# Editing a helical minibinder against a Paenibacillus ketopantoate reductase family protein

The target was a ketopantoate reductase family protein from Paenibacillus, possibly a single domain of it. Its site combined strands and loops with neighbouring helices, faced mainly by helices 2 and 3 of an 83-residue binder.

Target sequence: MRILVFGAGVLGSYLAHVLVRGGNDVTILARGKRAEQLNKDGLVIRHYFQRKITVDEVKVIHALQSDDLYDLVFVVMKYNDFPAVLPILAENRSRNMVLVGNNADPHGMRNLLKEMSAVEKSVVFGFQLNGGIREESGRIICIRGGGQMILGSLDGEIPFKPVLENAFKHVKYKSAYHEGMDAWLKSISSLLWL

Starting binder: SKEEKIKKKVEKFAGKFKAFMADVKKSKGKKMSKEVKIKFLMEFFDLMDEGQKLLDEVPDNPKYASVIYALMYILQSFFQDIQ

In silico complex, binder last:
């Protein structure tokens, strides 16, 4: 499948690595020095506890065009960075959106993206249980690989669930829907700063 | 009761979460070495694994599941800021 990973930090890099290993056609959106590193060296990850380095070939884009088309778009960035990319995502014709990471306003993000979009968007939320460190050199060190992406929806179901399952079919990394995450997404404003 | 036992486990988990967040805040005012960052990431993943175990014990109780996810979500956001 054609997959865009929108964001090239620690979590986005690990997700792209998994998706390449799943046999997908993976593109990473990256800018500046990170884009240069990816083009020069490929997707390089040091797996800290496995004592190994992996290198995956990925396509790199600096900007998402309105007529670019992907079967899945993973938006992997901090909540505070999302407003800047919202118009770009809305103008693009890709339909299946997974918003990954911290989200302080999931209703707002879903509503604006769907209302602003030229094509109908299907929006779900993802939570990666992976982690690592980005060194000053830009090198990615994975401390915890494997595990799963927990999925939640404000709409009660995921219309592109088979597409998500197919993206991870050949790897141990899983995507899993949880009703508890749906309850969290619906009530998140009442739970700020427990 | 069974409900009270589950409540105590969730409260204990939240207490560990709060203690961990306090330790991270104390270190955030200083430049963290790679080894200190790795140590905090390992402790973070231990807490996430405890949260997952609690979710397995309360699969039919969305109230407790949503609280555990809220805590795990806040934790991950915190570490995104220090990476």
């Amino acid at each position: 499948m054609r997959i865009l990973v929108f964001g090239a930090g620690v979590l986005g890099s690990y997700l792209a690595h998994v998706l390449v290993r799943g046999g997908n056609d993976v593109t990473i959106l990256a800018r500046g020095k990170r884009a240069e590193q990816l083009n020069k060296d490929g997707l390089v990850i040091r797996h800290y506890f496995q004592r190994k380095i992996t290198v995956d070939e990925v396509k790199v884009i600096h900007a998402l065009q309105s007529d670019d088309l992907y079967d899945l778009v993973f938006v992997v960035m901090k909540y505070n960075d999302f407003p800047a990319v919202l118009p770009i995502l809305a103008e693009n014709r890709s339909r299946n959106m997974v918003l990954v990471g911290n989200n302080a306003d999931p209703h707002g993000m879903r509503n604006l993206l769907k209302e602003m979009s030229a094509v109908e968007k299907s929006v779900v939320f993802g939570f990666q249980l992976n982690g690592g460190i980005r060194e000053e050199s830009g090198r990615i060190i994975c401390i915890r690989g494997g595990g799963q992406m927990i999925l939640g929806s404000l709409d009660g179901e995921i219309p592109f669930k088979p597409v998500l399952e197919n993206a991870f079919k050949h790897v141990k990394y899983k995507s899993a829907y949880h009703e508890g995450m749906d309850a969290w997404l619906k009530s998140i404003s009442s739970l700020l700063w427990l | 009761s069974k409900e009270e036992k589950i409540k105590k486990k969730v409260e204990k988990f939240a207490g560990k979460f709060k203690a961990f967040m306090a330790d991270v805040k104390k270190s955030k005012g200083k430049k963290m070495s790679k080894e200190v960052k790795i140590k905090f990431l390992m402790e973070f993943f231990d807490l996430m694994d405890e949260g997952q175990k609690l979710l397995d014990e309360v699969p039919d109780n969305p109230k407790y599941a949503s609280v555990i996810y809220a805590l795990m979500y806040i934790l991950q956001s915190f570490f995104q800021d220090i990476q």

Every structure and effect described here came from prediction, not measurement. Each candidate was built on the incumbent, the best design so far, and compared with it. All edits were to the binder.

## Helix 2 along the target's strands and loops

The first candidate carried p.Phe45Asp in helix 2, where the phenylalanine had rested against target Asn130, Gly131, Ile143 and Arg144. It ranked far better and became the incumbent. Asp45 formed a salt bridge with Arg144, suggesting that this spot suited a small acid more than a bulky hydrophobic ring.

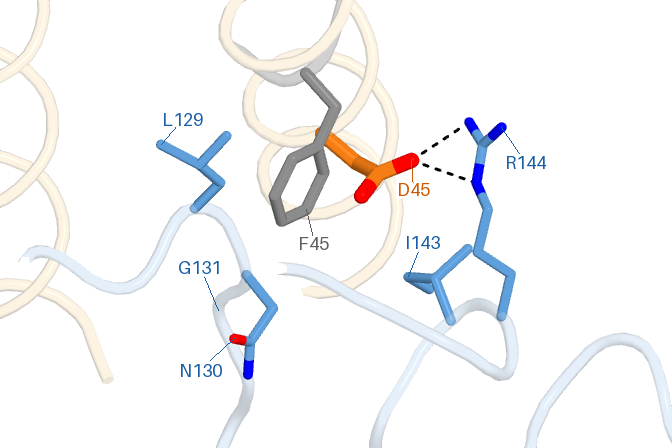
The p.Phe45Asp edit beside target Asn130, Gly131, Ile143 and Arg144, with the old side chain gray, the new one orange and target residues blue. The close-ups each come from a single predicted structure, whose polar contacts are dashed; only those that persist from model to model count as bonds in the text.

Next came p.Leu41Ala in helix 2 with p.Ser77Glu in helix 3. Leu41 had covered target Gly131, Gly132, Ile133 and Ile143, while Ser77 had grazed target Asn102. The pair was expected to be a much weaker binder. Glu77 hydrogen-bonded to Asn102, but Ala41 reached only Ile143. Lost hydrophobic cover was a plausible cause, although neither edit was tested alone.

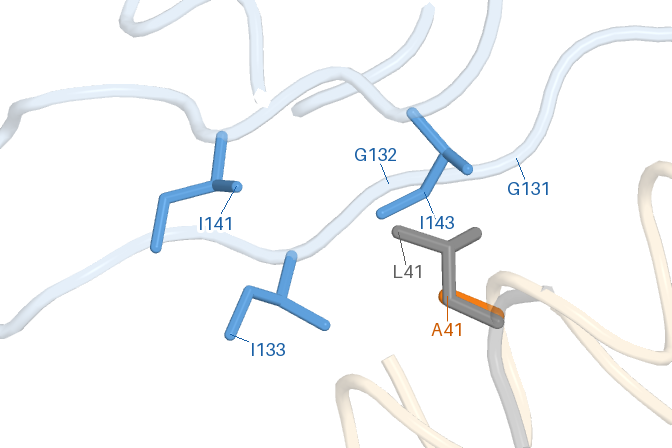
The p.Leu41Ala edit near target Gly131, Gly132, Ile133 and Ile143.

The edit p.Met48Leu replaced a helix 2 methionine lying against target Phe127 and Leu129. This candidate ranked worse. Leu48 touched Leu129 and Asn130 instead, and its branched side chain may have fitted less easily than flexible methionine.

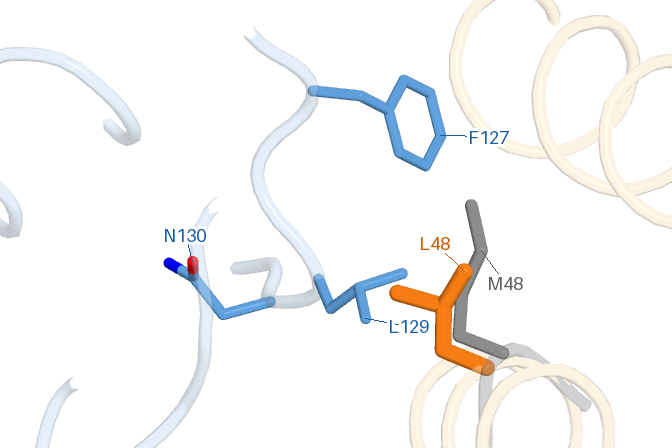
The p.Met48Leu edit with target Phe127, Leu129 and Asn130.

In helix 3, p.Phe79Tyr added a hydroxyl to a ring that had only brushed target Gly132. The ranking hardly moved, and the incumbent stayed. Tyr79 hydrogen-bonded to the Gly132 backbone, but binder Gln83 lost its packing there, so the changes may have cancelled.

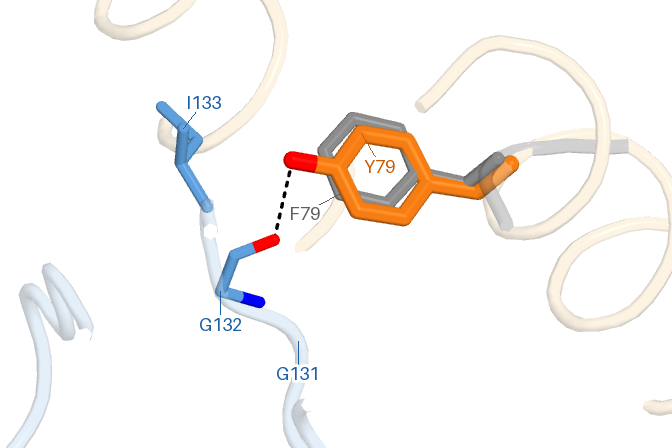
The p.Phe79Tyr edit beside target Gly131, Gly132 and Ile133.

## Around target Phe127 and Leu129

One candidate combined p.Asp46Glu in helix 2 with p.Met72His in helix 3. Asp46 had formed a salt bridge with target Arg144, and Met72 had lain against target Phe127 and Leu129. A weaker binder was expected. Glu46 found no stable partner, while His72 retained both neighbours. Either the missing bridge or a polar ring on a hydrophobic patch could have been responsible.

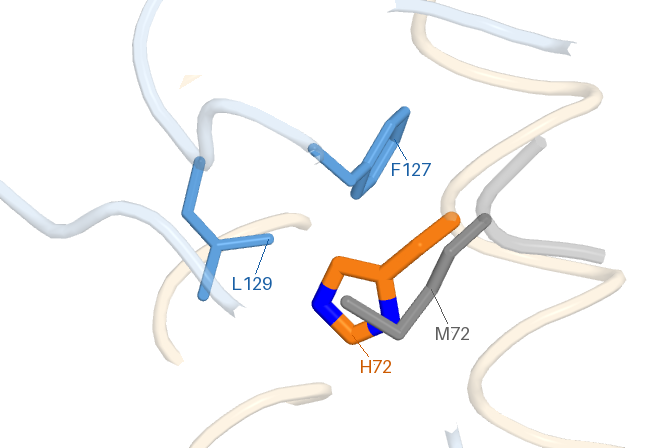
The p.Met72His edit against target Phe127 and Leu129.

With p.Gln52Asn, a helix 2 side chain touching target Leu129 and Gln148 was shortened by one carbon. The candidate ranked about level with the incumbent and was not kept. Asn52 still met Leu129 and hydrogen-bonded to Gln148, so either amide seemed adequate.

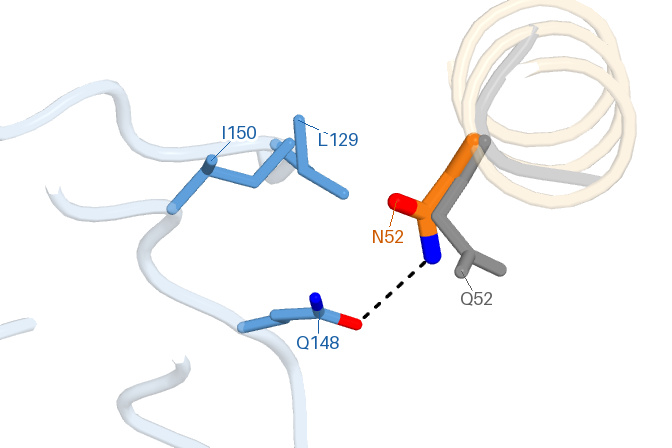
The p.Gln52Asn edit near target Leu129, Gln148 and Ile150.

The edits p.Leu41Tyr and p.Met72Ala enlarged the residue over target Gly131, Gly132, Ile133 and Ile143 and trimmed the one on target Phe127 and Leu129. Together they ranked far worse. Tyr41 kept its neighbours and added a hydrogen bond to the Gly132 backbone, but Ala72 scarcely reached Phe127, and binder Met48 lost that ring. Thinner packing around Phe127 was a likely cause, though a poor tyrosine fit could not be excluded.

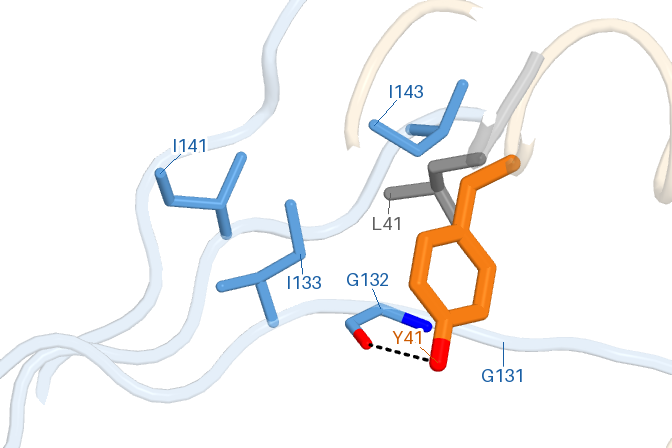
The p.Leu41Tyr edit over target Gly131, Gly132, Ile133 and Ile143.

## Helix 3 and the target backbone from Gln128 to Asn130

The next candidate paired p.Gln52Asn, at the contact with target Leu129 and Gln148, with p.Gln76Gly. In helix 3, Gln76 had leaned on target Phe127 and hydrogen-bonded to the backbone of target Gln128 and Asn130. This design was expected to be a far weaker binder. Asn52 behaved as before, whereas Gly76 made no lasting contact. Since p.Gln52Asn alone had been neutral, the glycine probably caused the drop, removing the hydrogen bonds and perhaps loosening the helix.

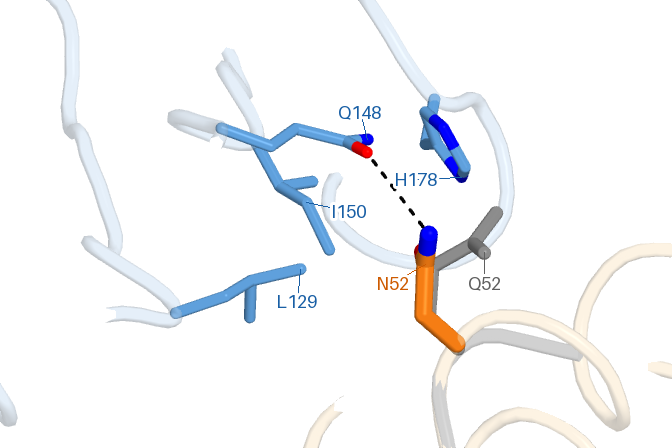
The p.Gln52Asn edit with target Leu129, Gln148, Ile150 and His178.

On its own, p.Gln76Ser put a short polar residue in place of the glutamine that met target Phe127, Gln128 and Asn130. It ranked worse. Ser76 still touched Phe127 but made neither backbone hydrogen bond, apparently lacking the reach of glutamine's amide.

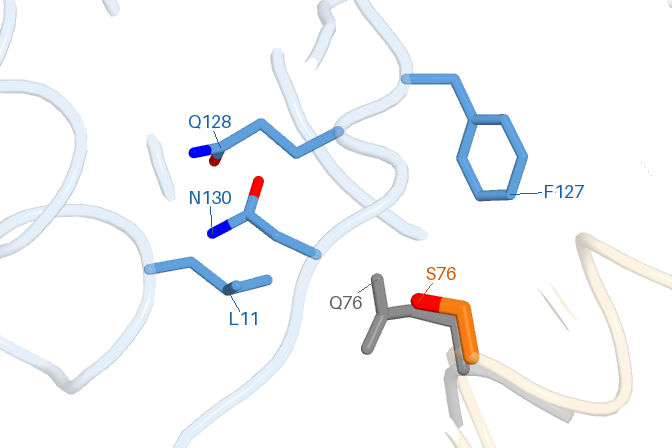
The p.Gln76Ser edit near target Leu11, Phe127, Gln128 and Asn130.

Two hydrophobic residues entered through p.Lys37Leu and p.Gln76Ile. Lys37, in helix 2, had rested on target Ile133, and Gln76 had bridged the target backbone beside Phe127. The result ranked much worse. Leu37 hardly met Ile133, and Ile76 touched only target Leu129. Isoleucine's side chain cannot hydrogen-bond, which plausibly mattered, although the leucine may have contributed.

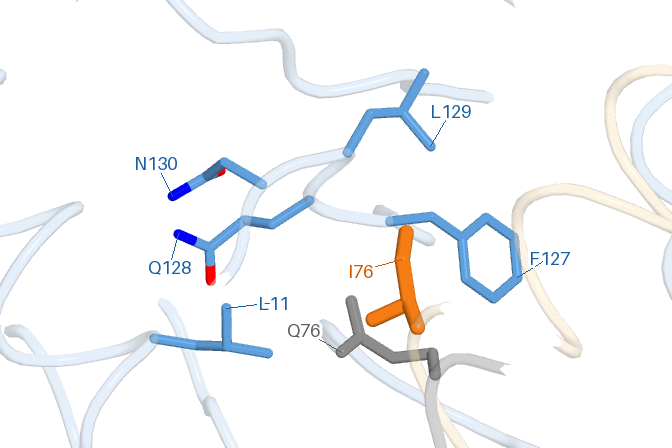
The p.Gln76Ile edit among target Leu11, Phe127, Gln128, Leu129 and Asn130.

The edit p.Met72Leu exchanged one hydrophobic residue for another against target Phe127 and Leu129. Predicted binding was essentially unchanged, so methionine stayed. Leu72 held only Phe127, and binder Met48 slipped off that ring. A similarly sized nonpolar residue seemed sufficient at position 72, even with some packing lost.

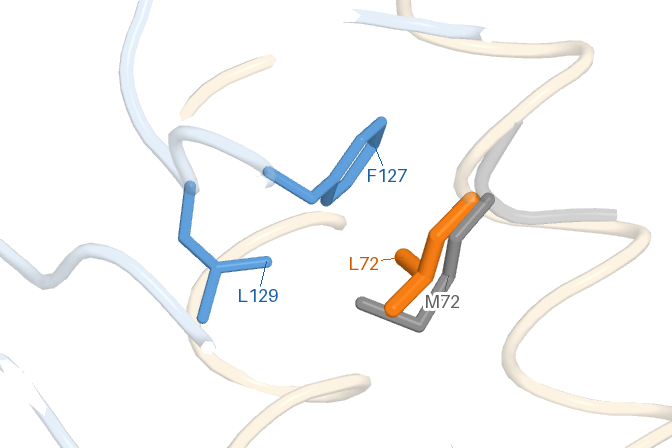
The p.Met72Leu edit beside target Phe127 and Leu129.

## The target's helical face and the ends of the interface

The conservative edits p.Lys37Arg and p.Tyr73Phe were tried together. Lys37 had touched target Ile133. Tyr73, in helix 3, had sat among target Asn102, Phe127, Trp184 and Ile188, with a backbone hydrogen bond to Asn102. The candidate ranked about the same and was set aside. Arg37 kept Ile133, and Phe73 kept its packing except against Ile188, though the hydrogen bond disappeared. The ring appeared to matter more than its hydroxyl, unless the two edits offset each other.

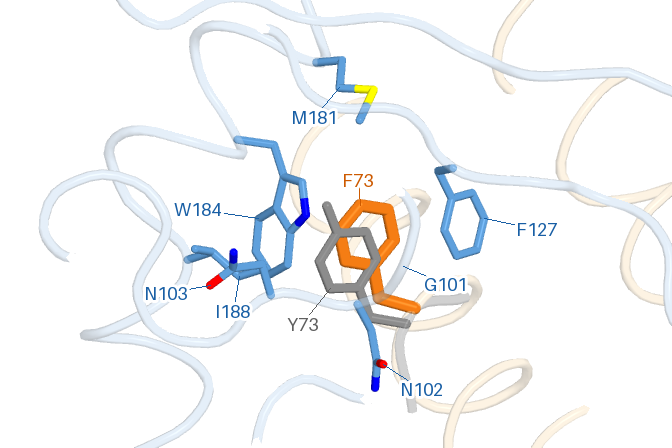
The p.Tyr73Phe edit among target Asn102, Phe127, Trp184 and Ile188.

In helix 3, p.Gln76Val and p.Gln80Phe replaced the glutamine bonded to the target's Gln128 and Asn130 backbone and another that touched target Lys78. A much weaker binder was expected. The binder shifted on the target, leaving Val76 against target Leu129 and Phe80 against target Val10, Leu11 and Gly131. Losing the backbone bonds, adding a bulky ring, or both may have displaced it.

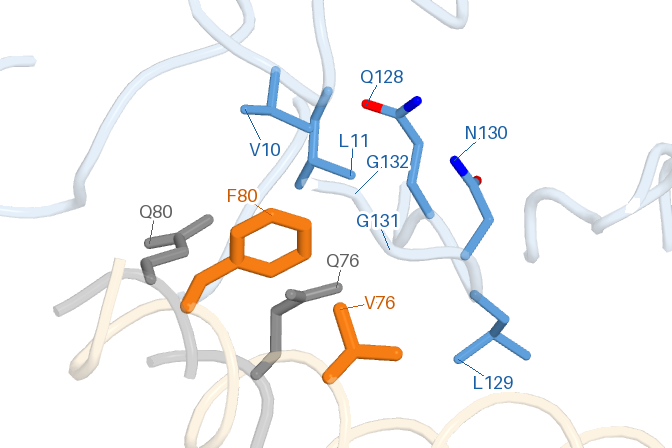
The p.Gln76Val and p.Gln80Phe edits near target Val10, Leu11 and Gln128 through Gly132.

Both p.Leu41Val and p.Tyr69Val reduced side-chain size. Leu41 had covered target Gly131 through Ile133 and Ile143, while Tyr69 in helix 3 had spanned target Ile150, Gly180, Met181 and Trp184. This combination ranked worse. Val41 kept its neighbours, but Val69 reached only Met181 and Trp184. Binder Asp45 also lost its salt bridge to target Arg144, and binder Gln76 its bond to target Asn130. Any of these losses could have contributed.

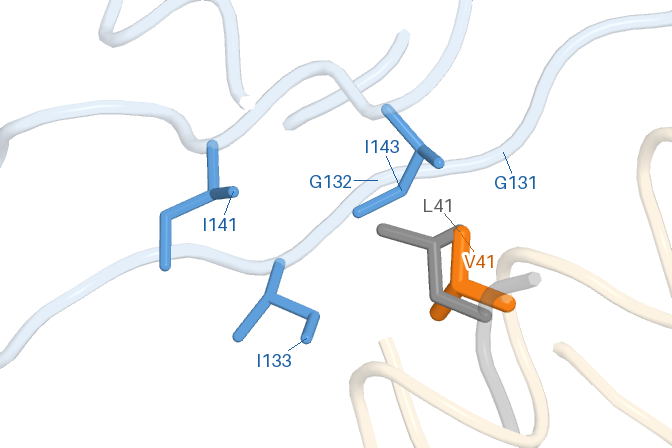
The p.Leu41Val edit against target Gly131, Gly132, Ile133 and Ile143.

Another candidate joined p.Ser66Asn in helix 3 with p.Gln83Ala at the C terminus. Ser66 had touched target Trp184, and Gln83 had met target Val10 and Gly132, hydrogen-bonding to the latter's backbone. It was expected to be a stronger binder and became the incumbent. Asn66 stayed on Trp184, while Ala83 only skimmed target Gly132, Ile133 and Arg134. Binder Tyr69 gained a hydrogen bond to the target Met181 backbone, and binder Gln76 reached target Leu11. Helix 3 may have settled more favorably, but neither edit could be credited separately.

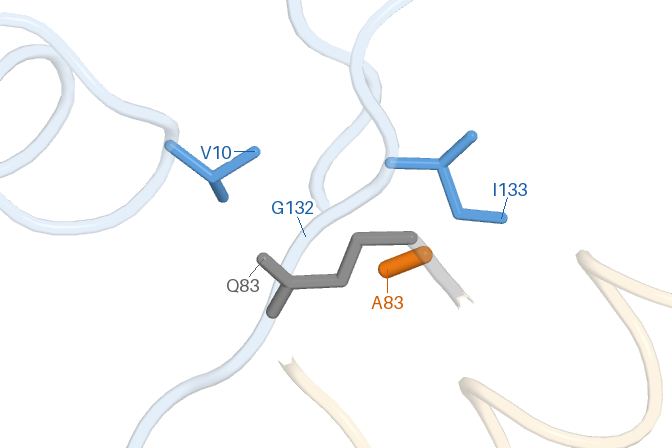
The p.Gln83Ala edit near target Val10, Gly132 and Ile133.

## The centre of the site, beside target Phe127

On this incumbent, p.Gln76Ser replaced a glutamine that touched target Leu11 and Phe127 and bonded to the backbone of target Gln128 and Asn130. It ranked far worse. Ser76 retained only the Gln128 bond, again suggesting that serine was too short to span the site.

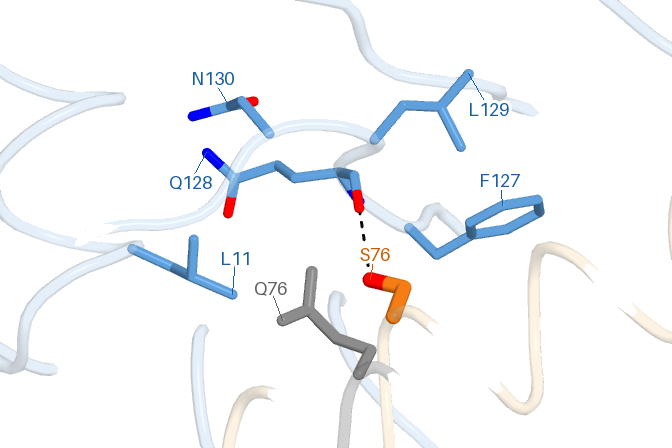
The p.Gln76Ser edit with target Leu11, Phe127, Gln128 and Asn130.

The edit p.Met48Leu was also repeated, with the methionine still on target Phe127 and Leu129. The candidate was expected to be a weaker binder. Leu48 kept both contacts this time and added target Asn130, so losing Phe127 could not explain both leucine results. Side-chain shape may have mattered, but the contacts gave no clear answer.

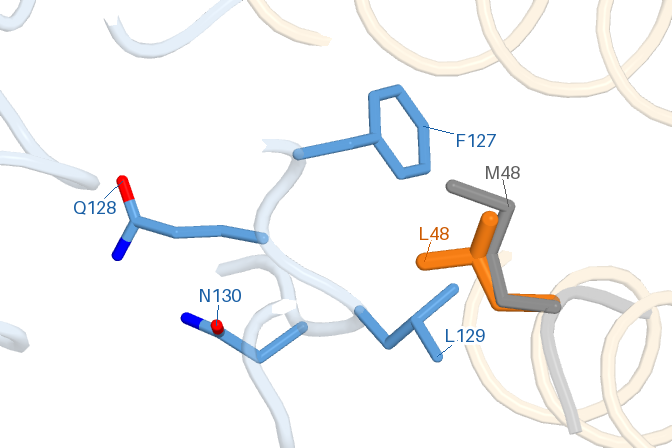
The p.Met48Leu edit beside target Phe127, Gln128, Leu129 and Asn130.

## What the predictions favored

The best design carried p.Phe45Asp, p.Ser66Asn and p.Gln83Ala. It ranked far better than the start, and its interface was predicted with confidence.

Best binder: SKEEKIKKKVEKFAGKFKAFMADVKKSKGKKMSKEVKIKFLMEFDDLMDEGQKLLDEVPDNPKYANVIYALMYILQSFFQDIA

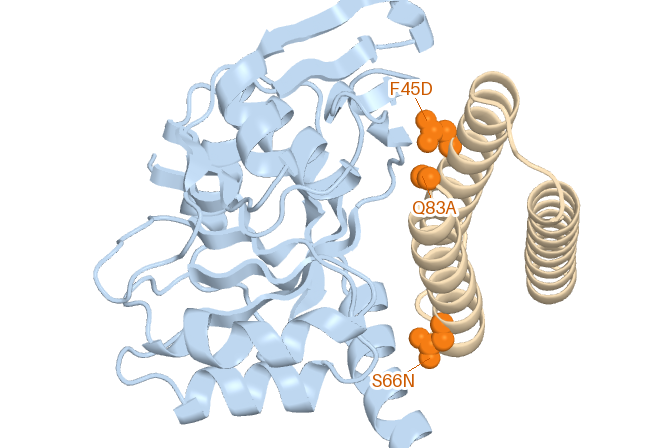
The whole final complex, with the target pale blue, the binder pale orange and side chains that differ from the start as orange spheres.

The predictions favored a small acid at binder position 45, facing target Arg144 alongside binder Asp46. They also favored glutamine at 76, long and polar enough to bond to the target backbone at Gln128 and Asn130. Around target Phe127 and Leu129, they preferred methionine at 48 and accepted methionine or leucine at 72.

Paired edits gave more tentative support to leucine at 41 over target Ile133 and Ile143, to aromatic rings at 69 and 73 against target Trp184, and to Asn66 together with Ala83. Extra hydrogen bonds from positions 52 and 79 brought no predicted gain. The clearest things to avoid were phenylalanine at 45, leucine at 48, and short or nonpolar replacements for Gln76.